Mutating a nanobody against the Thoeris protein ThsB

The target, the TIR-like domain-containing Thoeris protein ThsB: MKKVVFIAFAIEDKTQRDFLKGQSLLTRSPFEYVDMSVKEPYSEDWKSKVRTRIKRSDGIIVLVSKNSLSSSGQKWEIQCAKEERKKILGIWVYTNDRTDISGITTKVWTWDNIKNFIDSL

The starting binder, a nanobody of 117 residues: EVQLVESGGGLVQPGRSLTLSCAASGSTISGKPMGWYRQAPGKQRELVAAILGANTVYADSVKGRFTISRDNAKNSIYLQMNSLRPEDTALYYCARIGDNLDDIDYWGQGTQVTVSS

Predicted structure:
Amino acid sequence: MKKVVFIAFAIEDKTQRDFLKGQSLLTRSPFEYVDMSVKEPYSEDWKSKVRTRIKRSDGIIVLVSKNSLSSSGQKWEIQCAKEERKKILGIWVYTNDRTDISGITTKVWTWDNIKNFIDSL
Amino acid sequence: EVQLVESGGGLVQPGRSLTLSCAASGSTISGKPMGWYRQAPGKQRELVAAILGANTVYADSVKGRFTISRDNAKNSIYLQMNSLRPEDTALYYCARIGDNLDDIDYWGQGTQVTVSS
């Protein structure tokens, strides 16, 4: 059974999100990617739309980098996921960046770590 | 032993085009994520483009100008670089990608691209 995963990321890490999306589209992927990024330049309902998508997801993957420390959008998405009681996995998206986000278990980006998270949902 | 050999680099004027080629040997590239990376002097190596299955990924700085492609029969990938700019000057590397964009199984030797008046 495919799981629905919300991806929370800082816009500076968009290329890493795009690679993860490509992995999710592979035939053997253990998860279905749902694009939960804020693509709308302006929306009064942005937070409401994102919360609805988080509620529909089975779990949340947070793309972790130093950019996460200054991304108000990603911080809001993480807090929303906690409020909705979703399981959260952080993954470090750059080899030389091991930024810590309080309350987020973060692991190295590997197929096995992502698969194990999805299997736990 | 997997080897990746790049070719097609050179000196070109701004606004011109180049095509880079990367021939793989020792293993098929079919089913493997492949990519192009570049490193300018004094800077860290950065992703330019990656291809995995039918999907492609591009750095924002090259999107719309560069196109990655794959020919499994020739065991090769290519990078079409259009509308070249001086900031595209770098040593360009072919790579076989592992689990993520920083997890590289094999690097090529690199081919120099210089964009200058």

The site combines a helical surface around target Phe19 with nearby residues including Thr95, Trp109, Thr110 and Trp111. Binder Pro33, Leu52, Val57, Ile97 and Leu101 gather around Phe19, while binder residues 99, 100 and 102 reach the second group. The nanobody's binding loops are called CDR1, CDR2 and CDR3, and numbering is sequential along each chain, with no antibody scheme.

All structures and binding outcomes here are computed predictions, not measurements. Each design is made from, and compared with, the best so far, called the template.

1. Q: Do Asn100Leu, Leu101Ile and Asp102Leu make the binder stick better? A: No, predicted binding is far worse. In the template's CDR3, Asn100 and Asp102 hydrogen-bond to the backbone of target Trp109 and Thr95, respectively, while Leu101 rests against target Thr15, Gln16 and Phe19. Leucine side chains cannot make those bonds, which may contribute, but the design has no reliable pose to check.

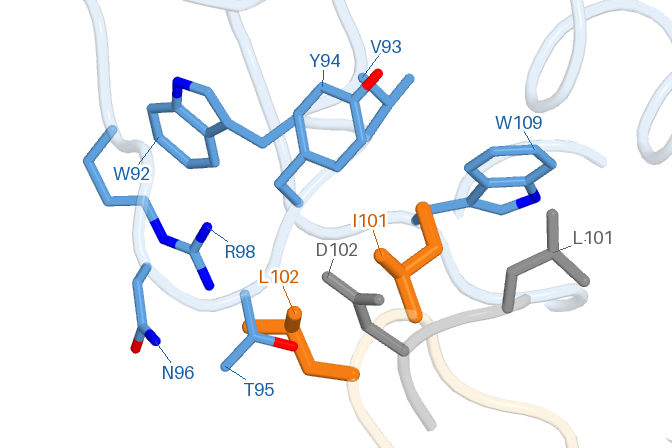
Leu101Ile and Asp102Leu are overlaid on the template's pose, with old side chains gray, new ones orange and target residues, including Tyr94, Thr95 and Trp109, blue. Each close-up shows one of several predicted models, with close polar atoms joined by dashes; the description keeps to bonds found in a majority of the models.

2. Q: Does Pro33Asn improve recognition of the target? A: No, predicted recognition worsens sharply. Pro33, in CDR1, lies against target Phe19. Proline offers an aromatic ring a compact, nonpolar surface and stiffens its own loop, and asparagine may fall short in either role.

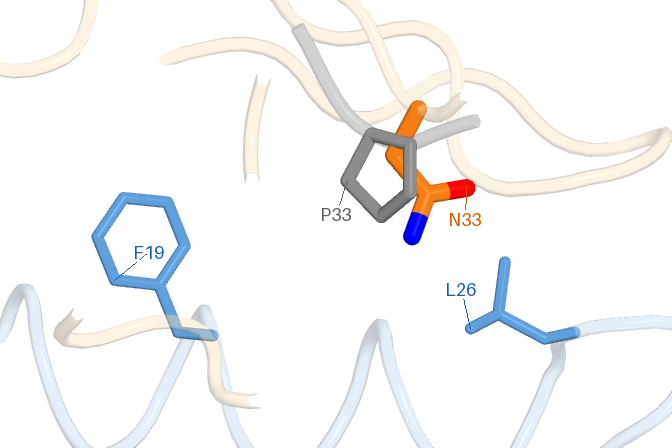
Pro33Asn is shown with target Phe19 and Leu26.

3. Q: Does Asp99Trp compromise binding relative to the template? A: Yes, severely, according to the prediction. Asp99, in CDR3, touches target Thr110 and hydrogen-bonds through its backbone to target Gln23 and through its side chain to the backbone of target Trp111. Tryptophan may be too bulky here, though its placement is uncertain.

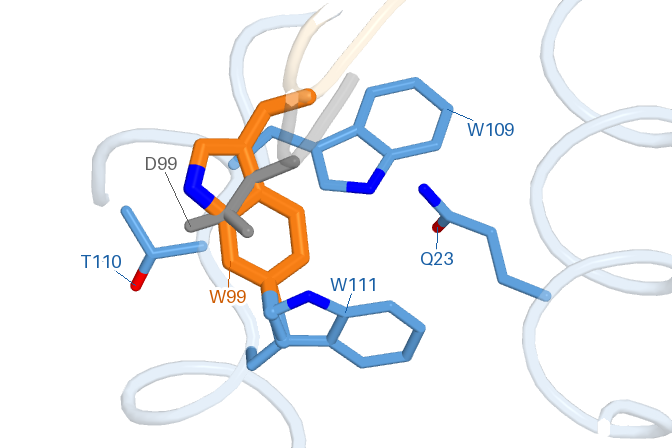
Asp99Trp is shown with target Gln23, Trp109, Thr110 and Trp111.

4. Q: Is the Leu52Asn design better, worse or the same as the template? A: Far worse in predicted binding. Leu52, in CDR2, covers target Phe19, Gly22 and Gln23. Asparagine is similar in size but polar, and probably a poor partner for a phenyl ring and the bare patch of helix at a glycine.

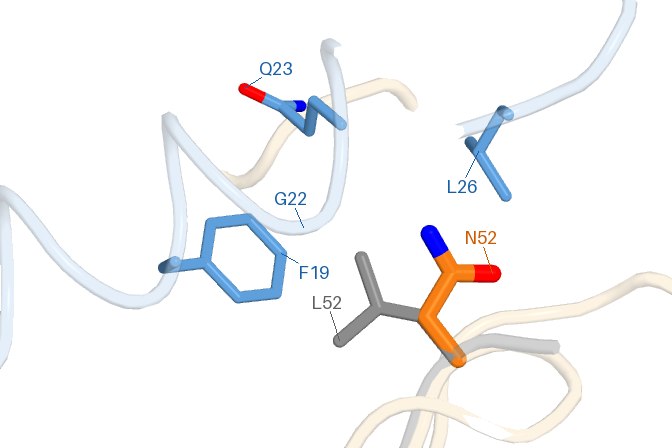
Leu52Asn is overlaid on the template's pose beside target Phe19, Gly22, Gln23 and Leu26.

5. Q: Suppose Asp99Gly is introduced. What happens to binding? A: It is predicted to weaken. Glycine has no side chain with which to bond to target Trp111 or lean on Thr110, and it may loosen CDR3. No dependable pose emerges to confirm either explanation.

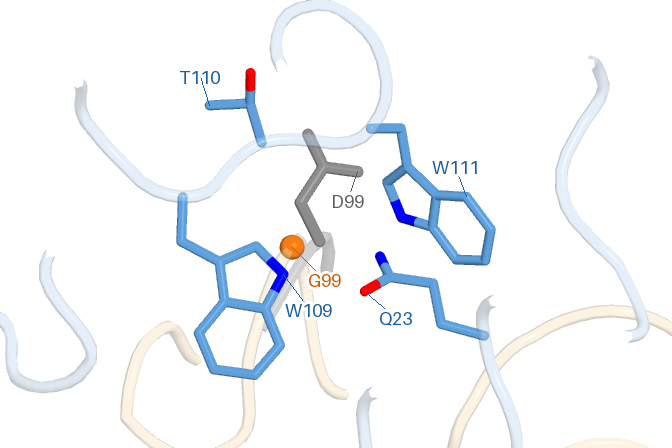
Asp99Gly is shown with target Gln23, Trp109, Thr110 and Trp111.

6. Q: Do Pro33Leu, Tyr58Gly and Ile97Phe give the binder a better hold? A: No, they make modelled binding much worse. Pro33 and CDR3's Ile97 both meet target Phe19, while CDR2's Tyr58 only grazes target Thr15. Two larger side chains may crowd Phe19, but their effect cannot be separated from the loss of the tyrosine.

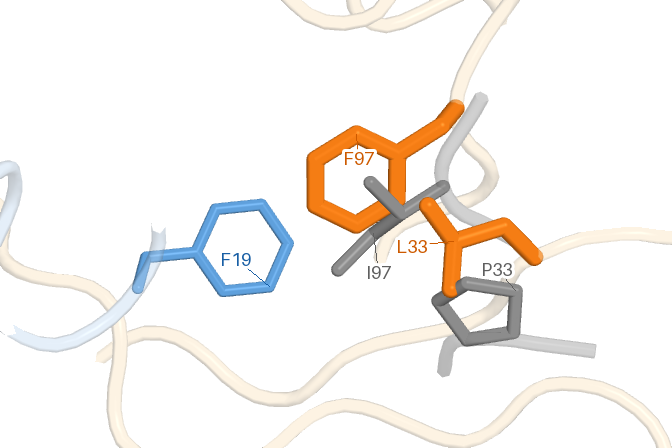
Pro33Leu and Ile97Phe are shown with target Phe19.

7. Q: Do Leu52Thr, Asp99Val and Asp102Tyr confer improved recognition? A: No, computed recognition falls steeply. A smaller, more polar residue replaces the leucine beside target Phe19, and the aspartates that bond to the backbone of target Trp111 and Thr95 both go. Any of these changes could be responsible.

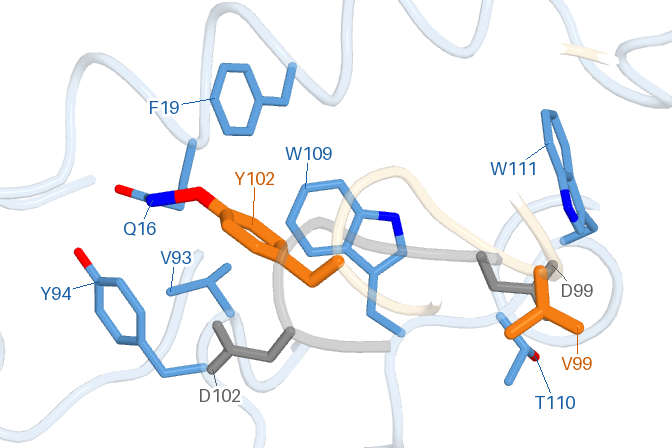
Asp102Tyr and Asp99Val are shown with target residues including Tyr94, Trp109 and Trp111.

8. Q: Does Leu52Phe compromise binding? A: Yes, the predicted loss is large. Phenylalanine preserves the nonpolar character that Leu52 presents to target Phe19, Gly22 and Gln23, yet the binder finds no convincing position. Hydrophobicity alone seems insufficient, and the ring may fit poorly against the helix.

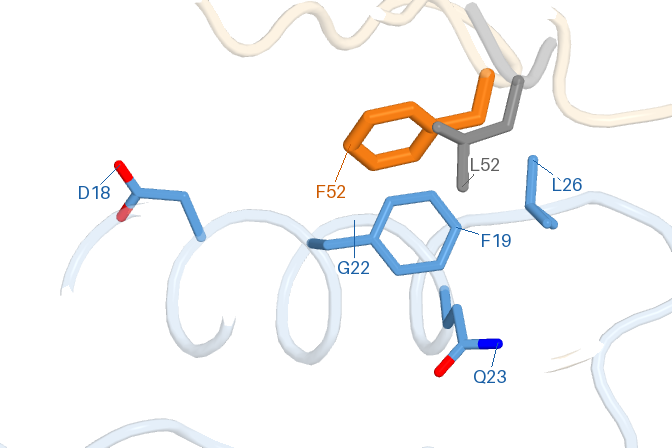
Leu52Phe is shown with target Asp18, Phe19, Gly22, Gln23 and Leu26.

9. Q: Is the design with Leu52Tyr, Asn55His and Asp102Ser better, worse or the same? A: Worse, as modelled. In the template, CDR2's Leu52 and Asn55 share target Gly22, and Asn55 also touches target Leu25. Tyrosine may crowd the helix, or serine may miss Asp102's bond to target Thr95, but the new contacts are unresolved.

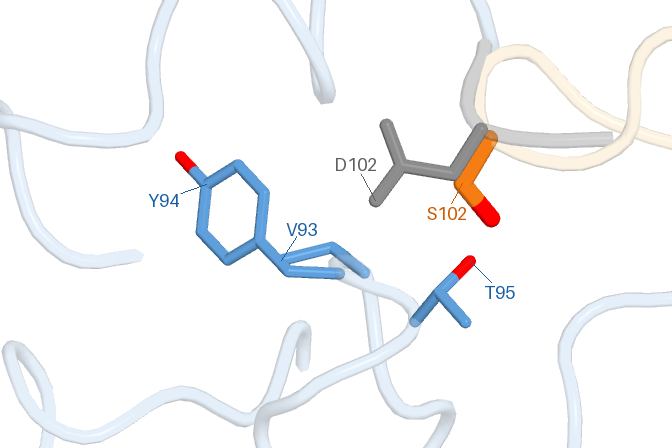
Asp102Ser is overlaid on the template's pose beside target Val93, Tyr94 and Thr95.

10. Q: Suppose Pro33Ile, Tyr58Leu and Asn100Ile are introduced. What happens? A: Binding is expected to weaken greatly. The design gives up the proline against target Phe19 and the amide that bonds to the backbone of target Trp109. Tyr58 has little contact to lose, although its replacement may matter too.

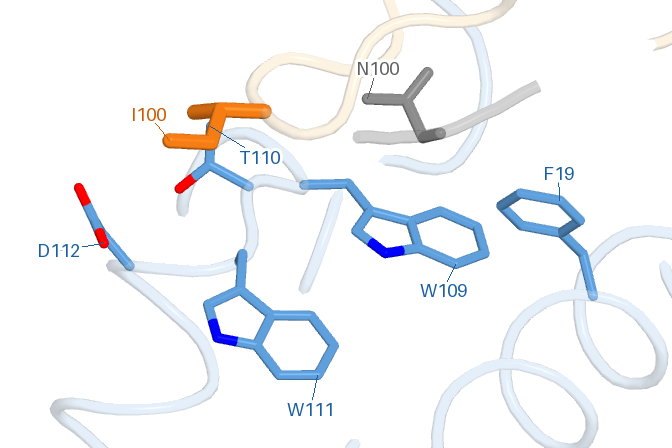
Asn100Ile is overlaid on the template's pose near target residues including Trp109, Thr110 and Trp111.

11. Q: Does Leu52Val make the binder stick better? A: No, on this template it makes predicted binding far worse. Valine is shorter than leucine and, with the surrounding binder residues unchanged, may cover target Phe19, Gly22 and Gln23 less well. The pose is too uncertain to tell.

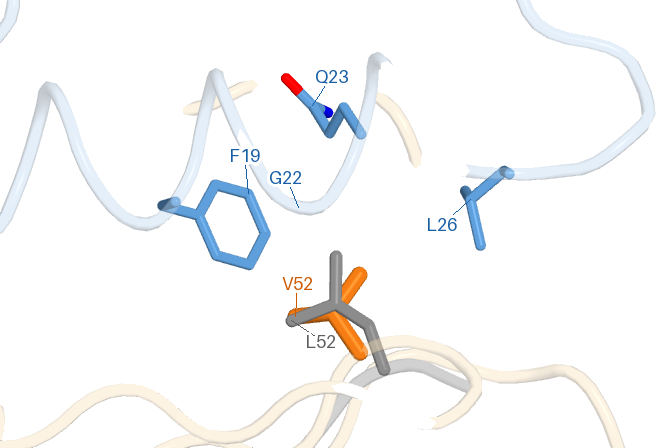
Leu52Val is overlaid on the template's pose beside target Phe19, Gly22, Gln23 and Leu26.

12. Q: Does Ile104Val improve recognition? A: No, modelled recognition worsens. Ile104, in CDR3, has no lasting contact with the target, so the contacts do not explain this result.

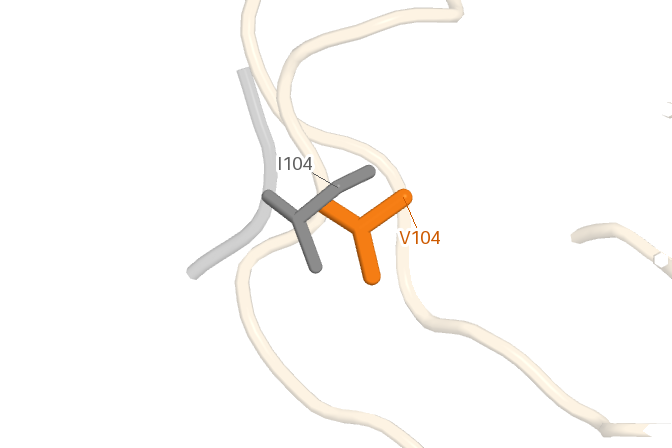
Ile104Val is shown with no target residue close enough to draw.

13. Q: Do Tyr58Trp, Ile97Pro and Asp102Gly compromise binding? A: Yes, predicted binding suffers heavily. The mutations replace a contact with target Phe19, remove the side chain that bonds to target Thr95 and enlarge a residue that just brushes target Thr15. Proline and glycine could also reshape CDR3, but no single cause is isolated.

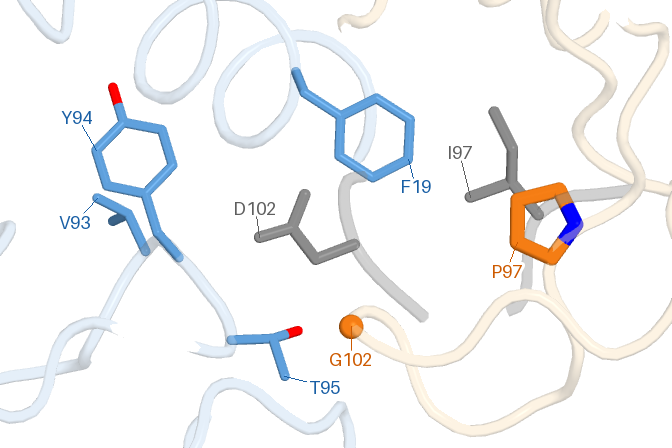
Asp102Gly and Ile97Pro are overlaid on the template's pose beside target Phe19, Val93, Tyr94 and Thr95.

14. Q: Is Leu101Val better, worse or the same for binding? A: Much worse, by prediction. Leu101 spans target Thr15, Gln16 and Phe19. Valine branches closer to the backbone and probably lacks the reach to do the same.

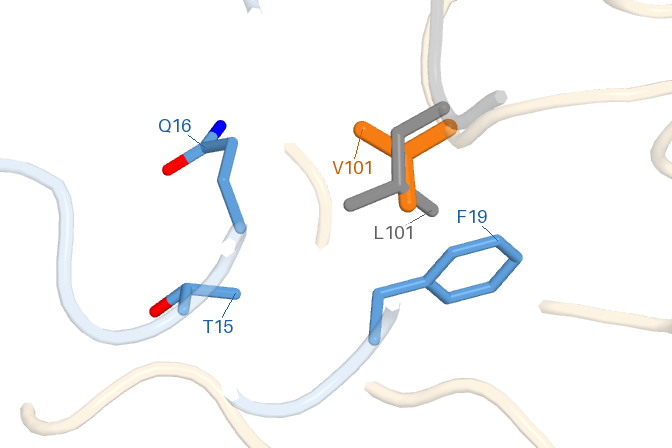
Leu101Val is shown with target Thr15, Gln16 and Phe19.

15. Q: Suppose the binder carries Leu52Asn, Asn55Arg and Asp99Ser. What happens to binding? A: It is predicted to drop sharply. Leu52Asn, beside target Phe19, is already costly alone in design 4. Arginine in the position facing target Leu25 and serine in the one facing Trp111 fail to compensate.

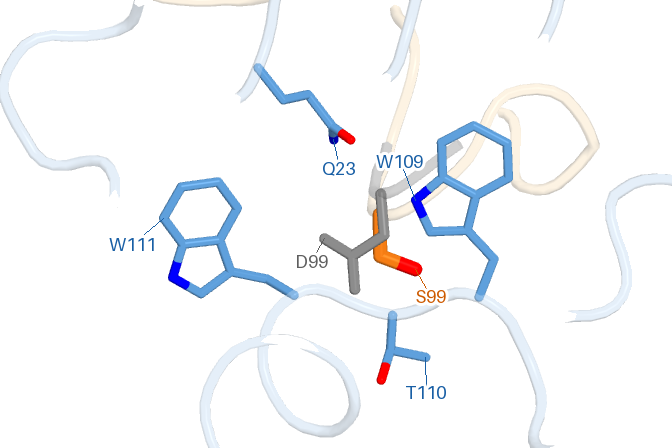
Asp99Ser is overlaid on the template's pose beside target Gln23, Trp109, Thr110 and Trp111.

16. Q: Does Asn55Leu help the binder stick? A: No, computed binding is far worse. Asn55 sits against target Gly22 and Leu25, where a nonpolar side chain might seem at home. The old contacts do not explain the loss, and the new ones cannot be established.

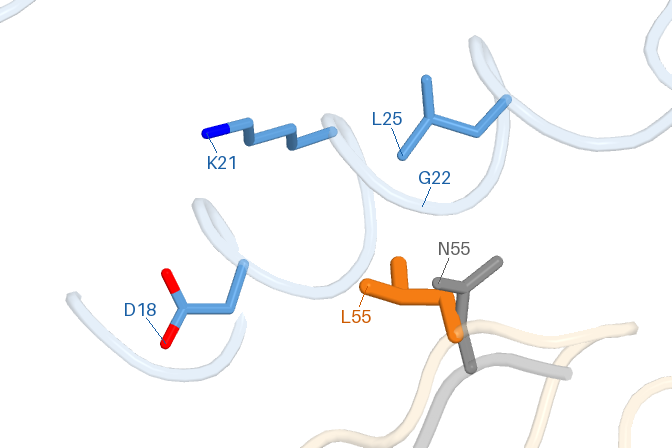
Asn55Leu is shown with target Asp18, Lys21, Gly22 and Leu25.

17. Q: Does Pro33Val confer improved recognition? A: No, predicted recognition is much poorer. Valine is small and nonpolar, yet it fails as asparagine does. This suggests that proline's particular shape or rigidity matters beside target Phe19.

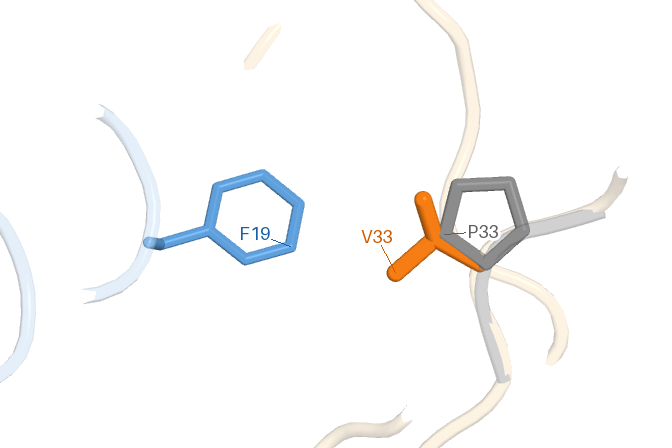
Pro33Val is overlaid on the template's pose beside target Phe19.

18. Q: Do Leu52Val, Asn55Tyr and Asp99Gln compromise binding? A: No, they are a predicted improvement, and all three enter the template. Val52 keeps target Phe19 and Gly22 and trades Gln23 for Leu26. Tyr55 retains target Gly22 and Leu25 and extends along the helix to Asp18 and Lys21. Gln99 preserves the bonds to target Gln23 and Trp111 and adds one from its backbone to Trp109. Elsewhere, binder Leu47 meets target Thr15, and binder Asp102 exchanges packing on target Thr95 for a bond from its own backbone. Binder Val57 leaves target Phe19, and binder Asn100 loses its bond to target Trp109. Since Leu52Val alone does badly, its effect appears to depend on its partners. The broad tyrosine may complement the smaller valine, but no one mutation can take the credit.

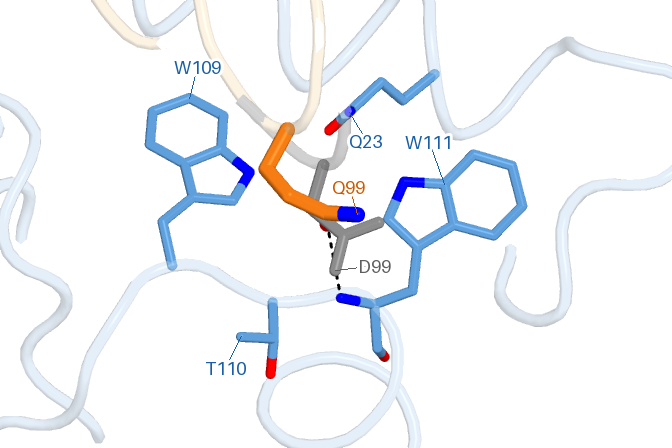
Asp99Gln is shown with target Gln23, Trp109, Thr110 and Trp111.

19. Q: Is the Gln99Ile design better, worse or the same as the template? A: Far better in predicted binding, and the mutation is kept. Isoleucine gives up glutamine's side-chain bond to the backbone of target Trp111, but its own backbone still bonds to target Gln23 and Trp109. Its side chain now nestles against target Trp109, Thr110 and Trp111. Nonpolar packing beside the tryptophans appears to outweigh the lost bond.

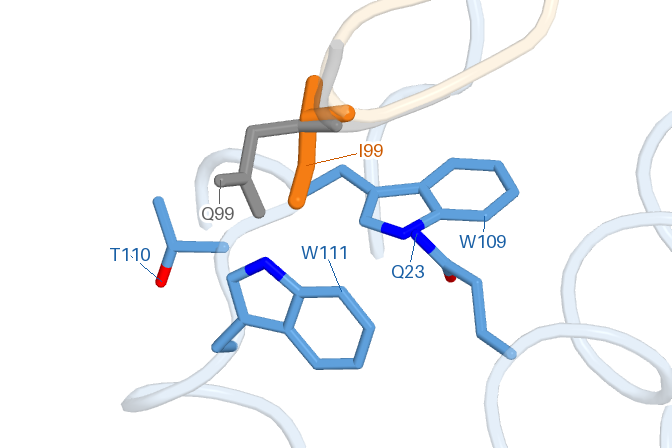
Gln99Ile is shown with target Gln23, Trp109, Thr110 and Trp111.

Design 19 is the best overall, carrying Leu52Val, Asn55Tyr and Asp99Ile relative to the start. It is predicted to bind far better than the starting nanobody, and its interface is modelled with confidence.

Its sequence is: EVQLVESGGGLVQPGRSLTLSCAASGSTISGKPMGWYRQAPGKQRELVAAIVGAYTVYADSVKGRFTISRDNAKNSIYLQMNSLRPEDTALYYCARIGINLDDIDYWGQGTQVTVSS

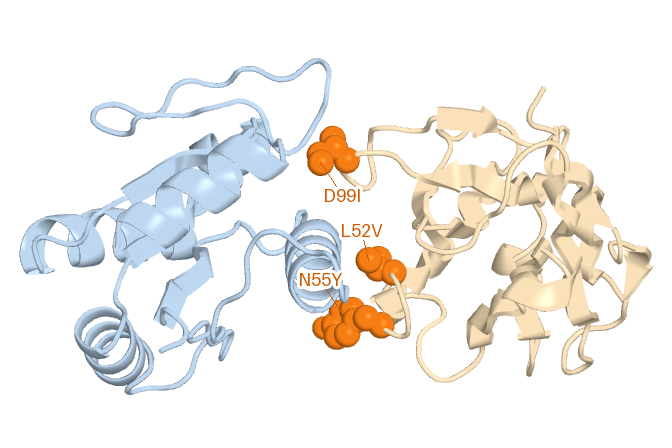
The whole final complex is shown with the target pale blue, the binder pale orange and the side chains that differ from the start as orange spheres.

What does this target want from a binder? The predictions favor closely fitted nonpolar side chains around target Phe19: binder Pro33, Ile97 and Leu101, plus an aliphatic residue at 52. Valine is favored there only in the combination that also brings Tyr55 onto the target helix and changes position 99. On that background, the clearest single gain is isoleucine at 99, lying against target Trp109 through Trp111 with its backbone hydrogen bonds intact.

The best model also keeps polar residues in CDR3, with Asn100 against target Trp109 and Asp102 touching target Tyr94 and hydrogen-bonding to Thr95. From the binder's framework, Leu47 contacts target Thr15 and Asp60 forms a salt bridge with target Lys14, though neither is tested by mutation.

On the starting binder, the predictions disfavor replacing Pro33, shortening Leu101 or Ile104, placing polar or aromatic residues at 52, and using leucine at 55 or glycine or tryptophan at 99. Changes at 58, 97, 100 and 102 occur only within losing combinations, so the case against each is weaker. Neighboring positions are best judged together, since a mutation that lowers predicted binding alone can belong to a combination that raises it.